Researcher: The target is a putative transposase from Leptospira, a YhgA-like domain-containing protein.

Target sequence: MSDMTNPHDRLIRETLQDKEDAISFFKNSLPEKVIELLDLNGLELTQSSFISENLKEEQTDLLFQIPLKSGKKANVYLLFEHKSYLDEAVFSQLLGYISAIYKSQYRTDKRYSVVIPFVFYHGERS

Starting binder: MEITPEEANREFQEAAFRYGLQVSDGKITPPEYARKLAEELRDRFGFPDAVAIAKALEAEDEQ

Folding the sequences together gives this model.
């Protein structure tokens, strides 16, 4: 309970608690090339992510598991970003997070599942 | 400047997915993934900082 101060973040999180709303959100947000390979009807929200243990004061992150049509799984890692502009640091940060998630997957499961980053910008526009 | 934040996010997602499938299929390792994705950030977006991070991750795994 550490992330309730941003009303946009709270609204998005509440919306994404509903499976059908989450499916619709990803259909309208992810690239077509990605969506074509996903079985969105199998979408599941998991608990806050593998990263939170190492980045305790980081913002609340959401991790969704979505089956690929091939039968493997994909993970969508949703990062809430409060800036309204493109920032190189966000992508560098995501690279580190994604790498840590893969290492954790192998440590736990002895295999890898695809990780798809999603940055959600909430900042006020100037 | 040739790319909007929305376009950059989408392009990054596509690259991360493409290389992530290769990780999932066992075709590349996570350090190789990090390097490839960092090179995309450098070459397509003009964002070089990720390359240093990818090199550090690669060195860590070589132990």
């Amino acid at each position: 309970m550490s992330d309730m101060t941003n009303p946009h973040d709270r609204l998005i999180r509440e919306t994404l608690q509903d499976k059908e709303d989450a499916i619709s959100f990803f259909k309208n947000s992810l690239p077509e090339k990605v969506i074509e390979l996903l079985d969105l009807n199998g979408l599941e929200l998991t608990q806050s992510s593998f990263i939170s243990e190492n980045l305790k004061e980081e913002q609340t992150d959401l991790l969704f598991q979505i089956p690929l049509k091939s039968g493997k799984k994909a993970n969508v890692y949703l990062l809430f970003e409060h800036k309204s502009y493109l920032d190189e640091a966000v992508f560098s940060q995501l690279l580190g997070y994604i790498s840590a998630i893969y290492k954790s997957q192998y440590r736990t499961d002895k295999r890898y599942s695809v990780v798809i980053p999603f940055v959600f910008y909430h900042g006020e526009r100037s | 400047m040739e790319i909007t934040p929305e376009e950059a996010n989408r392009e990054f997602q596509e690259a991360a997915f493409r290389y992530g499938l290769q990780v999932s299929d066992g075709k590349i390792t996570p350090p190789e993934y990090a390097r490839k994705l960092a090179e995309e950030l450098r070459d397509r977006f003009g964002f070089p900082d990720a390359v240093a991070i990818a090199k550090a991750l690669e060195a860590e795994d070589e132990q």

Modeller: All structures and binding effects here are computed rather than measured.

Researcher: The binder's Glu14 rests on target Pro31, its Glu60 grazes target Lys103, and its Asp61 makes no lasting contact. Do E14K, E60D and D61R together leave binding unchanged?

Modeller: No, predicted binding goes down, so we keep the starting design. Lys14 still meets target Pro31, and Arg61 hydrogen-bonds to the backbone of target Ser99. These contacts don't explain the loss.

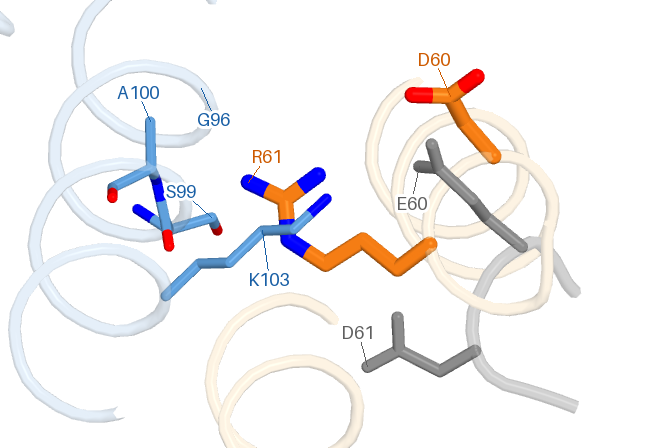
D61R and E60D near target Ser99 and Lys103, with old side chains gray, new ones orange and target residues blue. In every panel, a dashed line is a polar contact in that particular model; the discussion ignores those that don't recur across predictions.

Researcher: Binder Pro30 sits against target Tyr102 and Tyr112. What's the verdict on P30A?

Modeller: Unfavourable, with weaker predicted binding. Alanine reaches both tyrosines too, but proline's ring probably offers them more surface and stiffens this part of the binder's second helix.

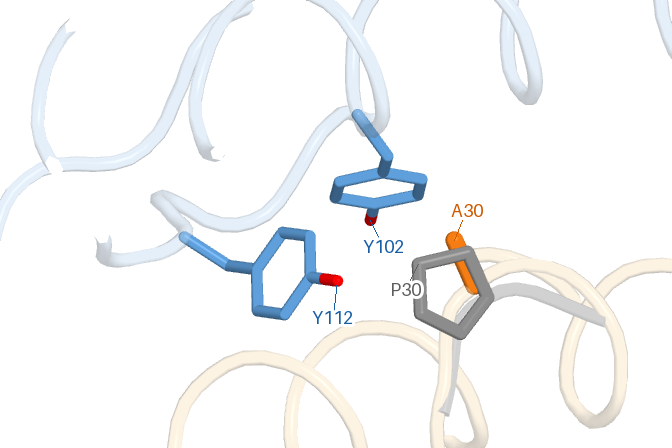
P30A beside target Tyr102 and Tyr112.

Researcher: Binder Gln13 touches target Pro31 and hydrogen-bonds to the backbone of target Pro117. What happens to binding if we go with Q13A?

Modeller: Nothing really; the prediction is roughly unchanged, and the starting design stays. Alanine keeps the Pro31 contact but loses the hydrogen bond. Binder Asn9 settles against target Phe118 and Val119, which may compensate.

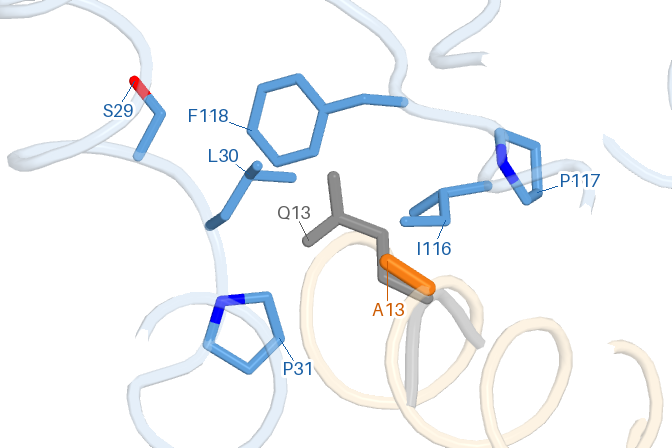
Q13A near target Pro31, Pro117 and Phe118.

Researcher: Binder Gly20 skims target Tyr102 and Val114, Phe47 lies against target Leu86, Glu88 and Phe91, and Ile53 meets target Ser92. Do G20L, F47K and I53A leave binding unchanged?

Modeller: No, predicted binding drops sharply, and the mutant can't be placed reliably on the target. Leucine may crowd the space beside glycine, and lysine puts a charge on a largely hydrophobic patch, but the effects can't be separated.

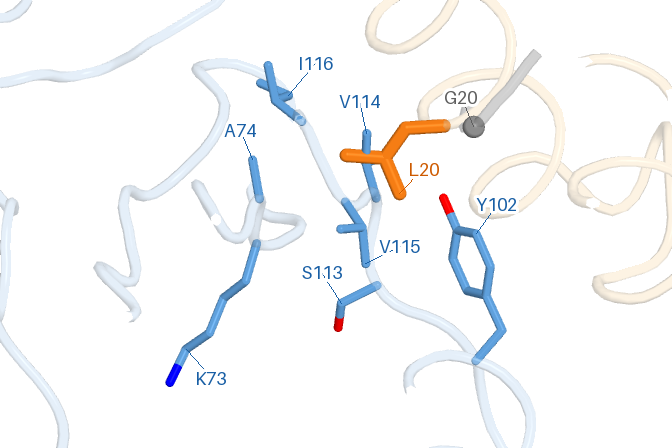
G20L overlaid on the earlier design's pose, near target Tyr102 and Val114.

Researcher: Binder Phe17 nestles among target Val34, Leu37, Leu68, Val114 and Ile116, while Ala50 brushes target Ser92 and Leu95. What's the verdict on F17E and A50S, plus F47K again beside target Phe91?

Modeller: Strongly unfavourable, with much weaker predicted binding and no trustworthy pose. Trading aromatic rings for charges on hydrophobic surfaces is probably costly, though no single mutation can be blamed.

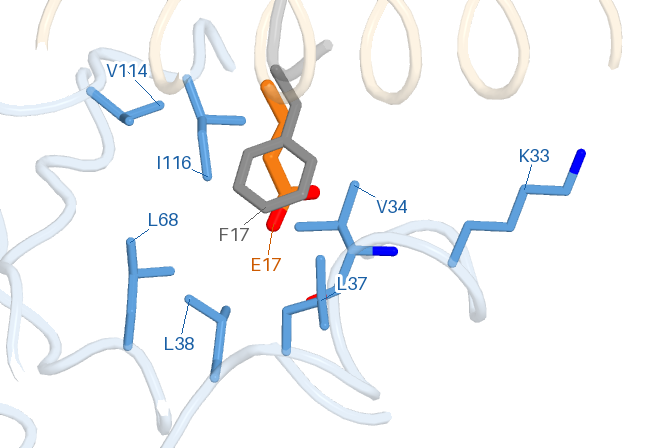
F17E overlaid on the earlier design's pose, among target Val34, Leu37, Leu68, Val114 and Ile116.

Researcher: Binder Leu21 touches target Val114, Asp25 forms a salt bridge with target Lys72, and Tyr33 leans on target Ile98 and Tyr102. What happens if we go with L21Y, D25A and Y33L?

Modeller: Predicted binding is about the same, so none is kept. Tyr21 adds target Leu68, Ala25 gives up the salt bridge, and Leu33 retains only target Tyr102. New hydrophobic packing may offset the losses.

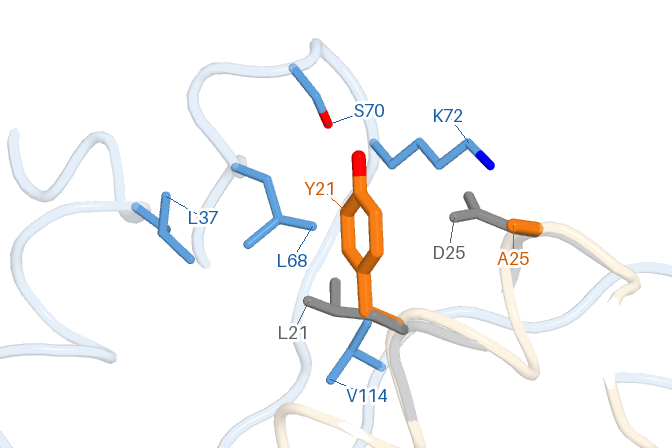
L21Y and D25A near target Leu68, Lys72 and Val114.

Researcher: Pro5, in the binder's first helix, contacts target Leu86. Does P5L leave binding unchanged?

Modeller: Yes, essentially unchanged in the prediction, so proline stays. Leucine spreads across target Ser84, Tyr85, Leu86 and Tyr121, so touching more residues need not bring a gain.

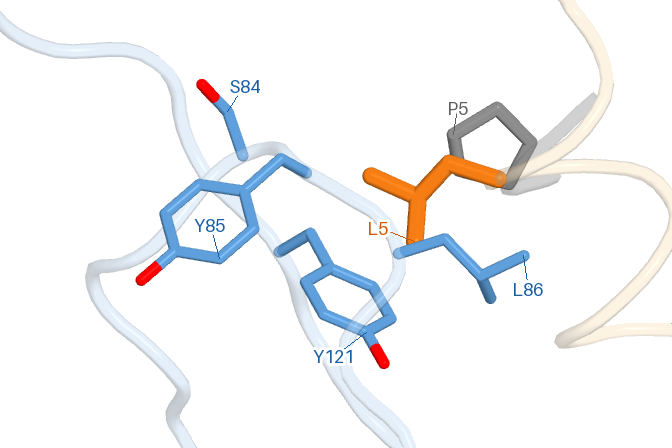
P5L beside target Ser84, Tyr85, Leu86 and Tyr121.

Researcher: What's the verdict on Q13A, Y33K and I53T together? The old side chains meet the target at Pro31 and Pro117, at Ile98 and Tyr102, and at Ser92, respectively.

Modeller: Favourable: predicted binding improves, and this mutant becomes the best design so far. Lys33 lies along target Tyr102 and hydrogen-bonds to it and to the backbone of target Val115. Ala13 keeps target Pro31, while Thr53 only grazes target Ser92 and Leu95. Since Q13A alone is neutral, lysine's bonds are a plausible cause, but I53T or the combination could matter too.

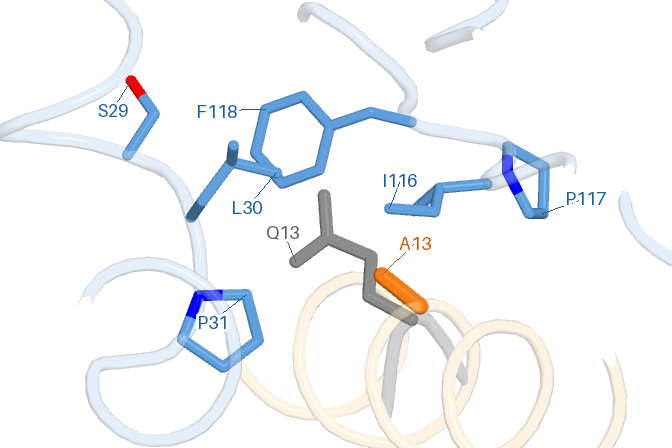
Q13A with target Pro31, Ile116 and Pro117.

Researcher: In that new design, the binder's loop residue Phe47 still covers target Leu86, Glu88 and Phe91. What happens to binding with F47A?

Modeller: It's predicted to get weaker. Alanine reaches only target Glu88, and binder Asp49 loses its packing and backbone hydrogen bond there. The ring probably both covers the hydrophobic patch and positions the nearby backbone.

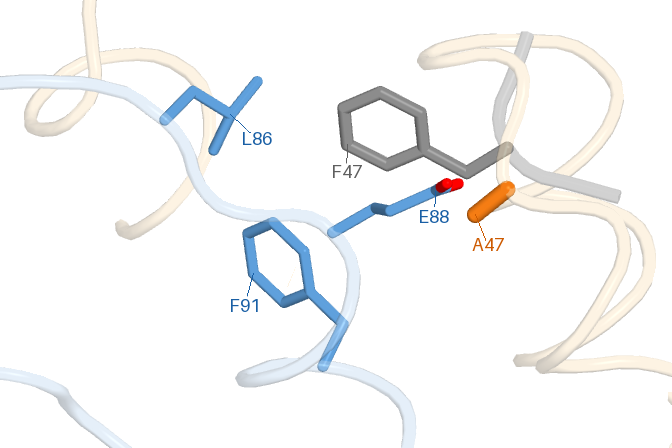
F47A beside target Leu86, Glu88 and Phe91.

Researcher: Binder Ala13 touches target Pro31, Ser24 skims target Lys72 and Tyr112 through Val114, and Ala34 just reaches target Leu95. Do A13L, S24E and A34P leave binding unchanged?

Modeller: No, computed binding falls steeply. All three new residues make more contact, with Leu13 adding target Ile116, Pro117 and Phe118, but binder Lys33 loses its hydrogen bond to target Tyr102. Proline within the second helix may distort it, though that change isn't isolated.

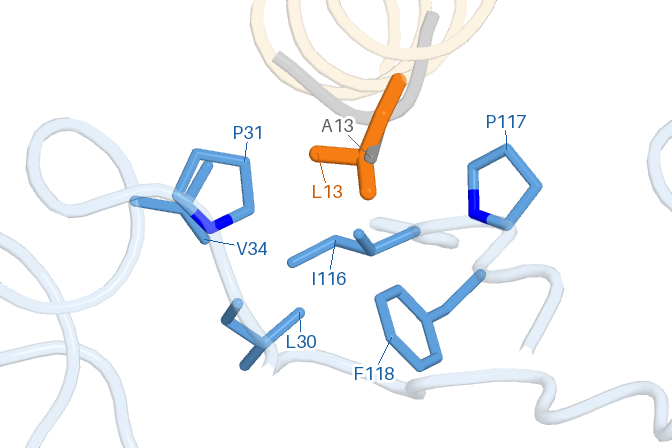
A13L among target Pro31, Ile116, Pro117 and Phe118.

Researcher: Binder Gly20 lies near target Tyr102 and Val114, Phe47 covers the patch around target Phe91, and Leu57 rests on target Leu95, Gly96 and Ser99. What's the verdict on G20Q, F47Y and L57V?

Modeller: Very unfavourable, with far weaker predicted binding. There is no dependable pose to read contacts from. Both mutants that enlarge Gly20 fare badly, suggesting limited room, but both also alter Phe47.

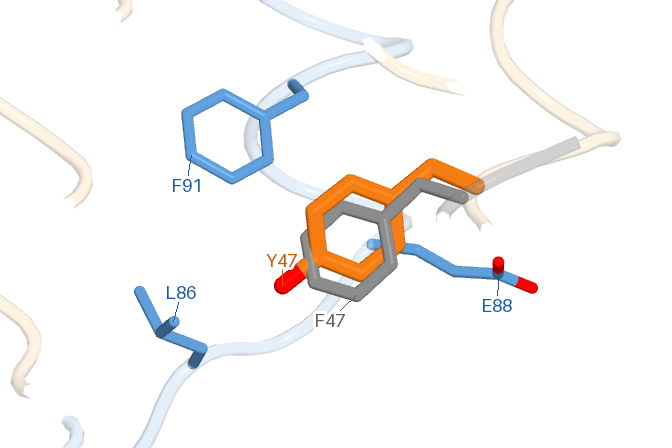
F47Y near target Leu86, Glu88 and Phe91.

Researcher: Binder Ser24 lightly touches the target around Lys72 and Ser113, Pro30 meets target Tyr102 and Tyr112, and Ala34 brushes target Leu95. What happens if we go with S24L, P30M and A34E?

Modeller: Modelled binding gets much weaker, and the binder's placement is uncertain. Losing Pro30 may contribute, as P30A suggests, and so may a charge beside target Leu95.

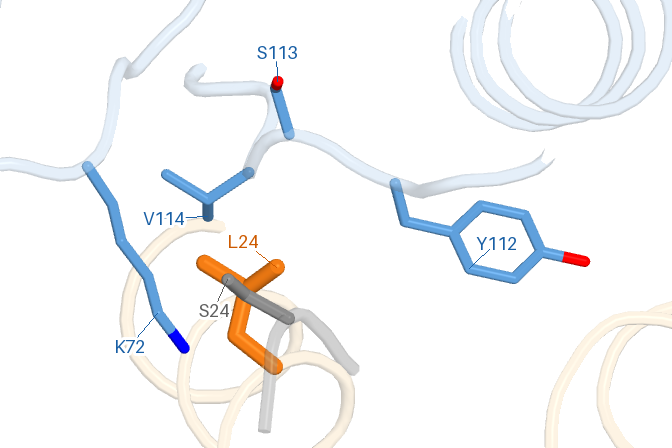
S24L near target Lys72, Tyr112, Ser113 and Val114.

Researcher: Leu37, in the binder's second helix, sits on target Leu95. Does L37F leave binding unchanged?

Modeller: No, predicted binding goes down a long way. Phenylalanine adds target Ile98, but binder Lys33 loses its hydrogen bonds to target Tyr102 and Val115. The bulkier ring may displace the lysine, one helical turn away.

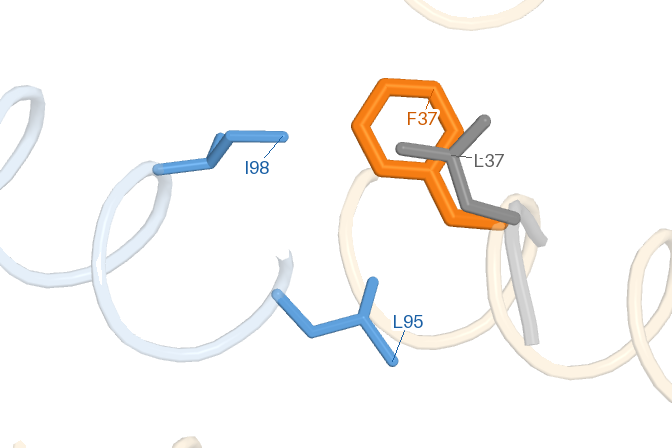
L37F beside target Leu95 and Ile98.

Researcher: Binder Glu6 has no stable contact, Ala16 touches target Pro117, and Asp49 packs against target Glu88, bonding to it through its own backbone despite their like charges. What's the verdict on E6K, A16L and D49N?

Modeller: Unfavourable, with binding expected to be far weaker. Lys6 stays free, Leu16 adds target Ile98, and Asn49 loses hold of the target. Binder Lys33 also loses its bond to target Val115. Crowding or the lost Glu88 contact may outweigh any relief from charge repulsion.

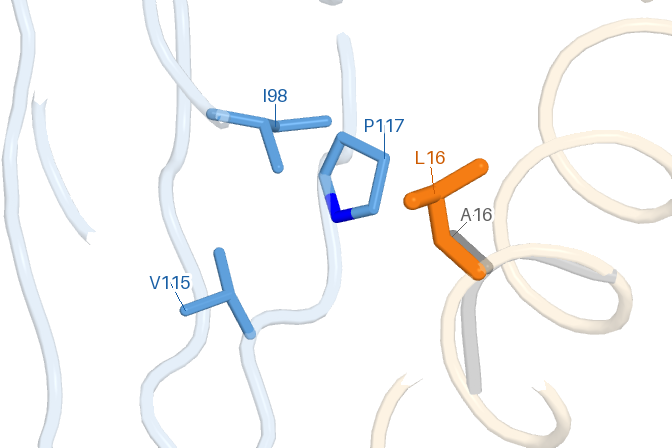
A16L near target Ile98, Val115 and Pro117.

Researcher: Binder Asn9 contacts target Phe118, Val119 and Tyr121, and hydrogen-bonds to that valine's backbone. What happens to binding if we go with N9S?

Modeller: It improves in the prediction, making this the best design so far. Serine keeps just the packing and hydrogen bond with target Val119, while binder Phe12 gains target Ile98. The shorter side chain may satisfy the same backbone while letting the helix sit more comfortably.

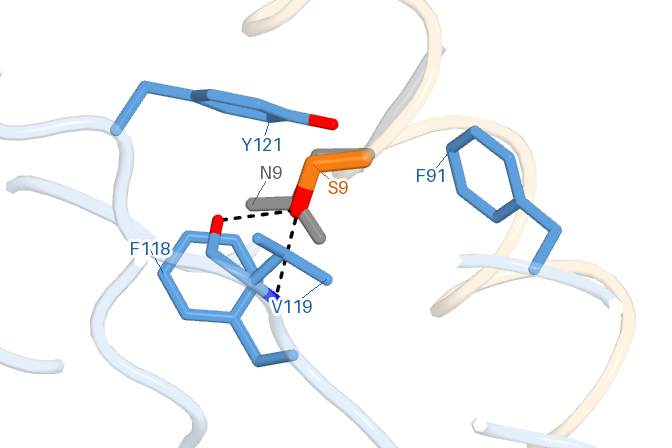
N9S beside target Phe118, Val119 and Tyr121.

Researcher: With Ser9 in place, binder Ala16 still rests on target Pro117. Does A16G leave binding unchanged?

Modeller: Yes, predicted binding is about the same, so alanine stays. Glycine only grazes target Val115 and Pro117, which suggests that the methyl group contributes little.

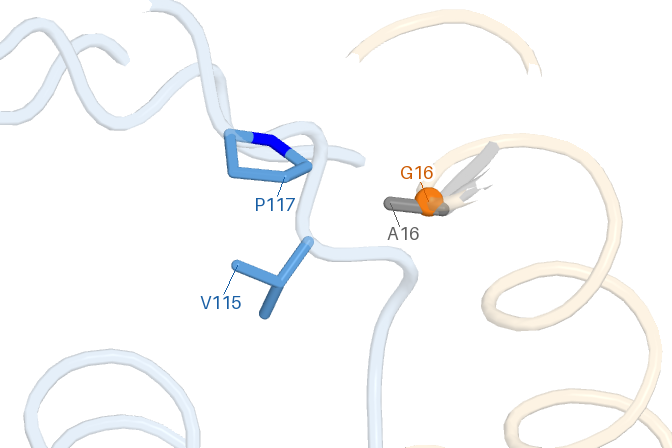
A16G near target Val115 and Pro117.

Researcher: Which design is best overall?

Modeller: The one carrying N9S, Q13A, Y33K and I53T. It has a confidently modelled interface and is predicted to bind far better than the start.

Final binder: MEITPEEASREFAEAAFRYGLQVSDGKITPPEKARKLAEELRDRFGFPDAVATAKALEAEDEQ

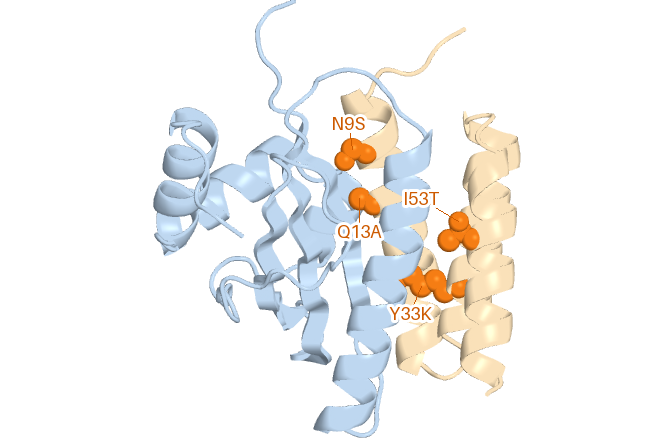
The final complex, with the target pale blue, the binder pale orange, and the N9S, Q13A, Y33K and I53T side chains as orange spheres.

Researcher: What does this target want from a binder?

Modeller: The predictions favour hydrophobic side chains sized to their sites. The binder's Phe12 lies against target Phe91, Leu94 and Pro117, its Phe17 fills the patch around target Val34 and Ile116, and its Phe47 covers target Leu86 and Phe91. Single mutations support keeping Phe47, along with Pro30 against the target's tyrosines and Leu37 on target Leu95. The case for Phe12 and Phe17 rests mainly on their contacts.

They also favour polar groups that reach the target's strand backbone: a small serine at binder position 9 for target Val119 and, less certainly, lysine at 33 for target Val115, with a further bond to target Tyr102. Binder positions 5 and 13 tolerate the single changes tried.

They argue against phenylalanine at binder position 37 and alanine at 30 or 47. On the weaker evidence of combined mutations, they also discourage charges at 17 or 47, bulk at 16 or 20, and proline at 34. Extra packing seems a poor trade when it costs Lys33 its hydrogen bonds.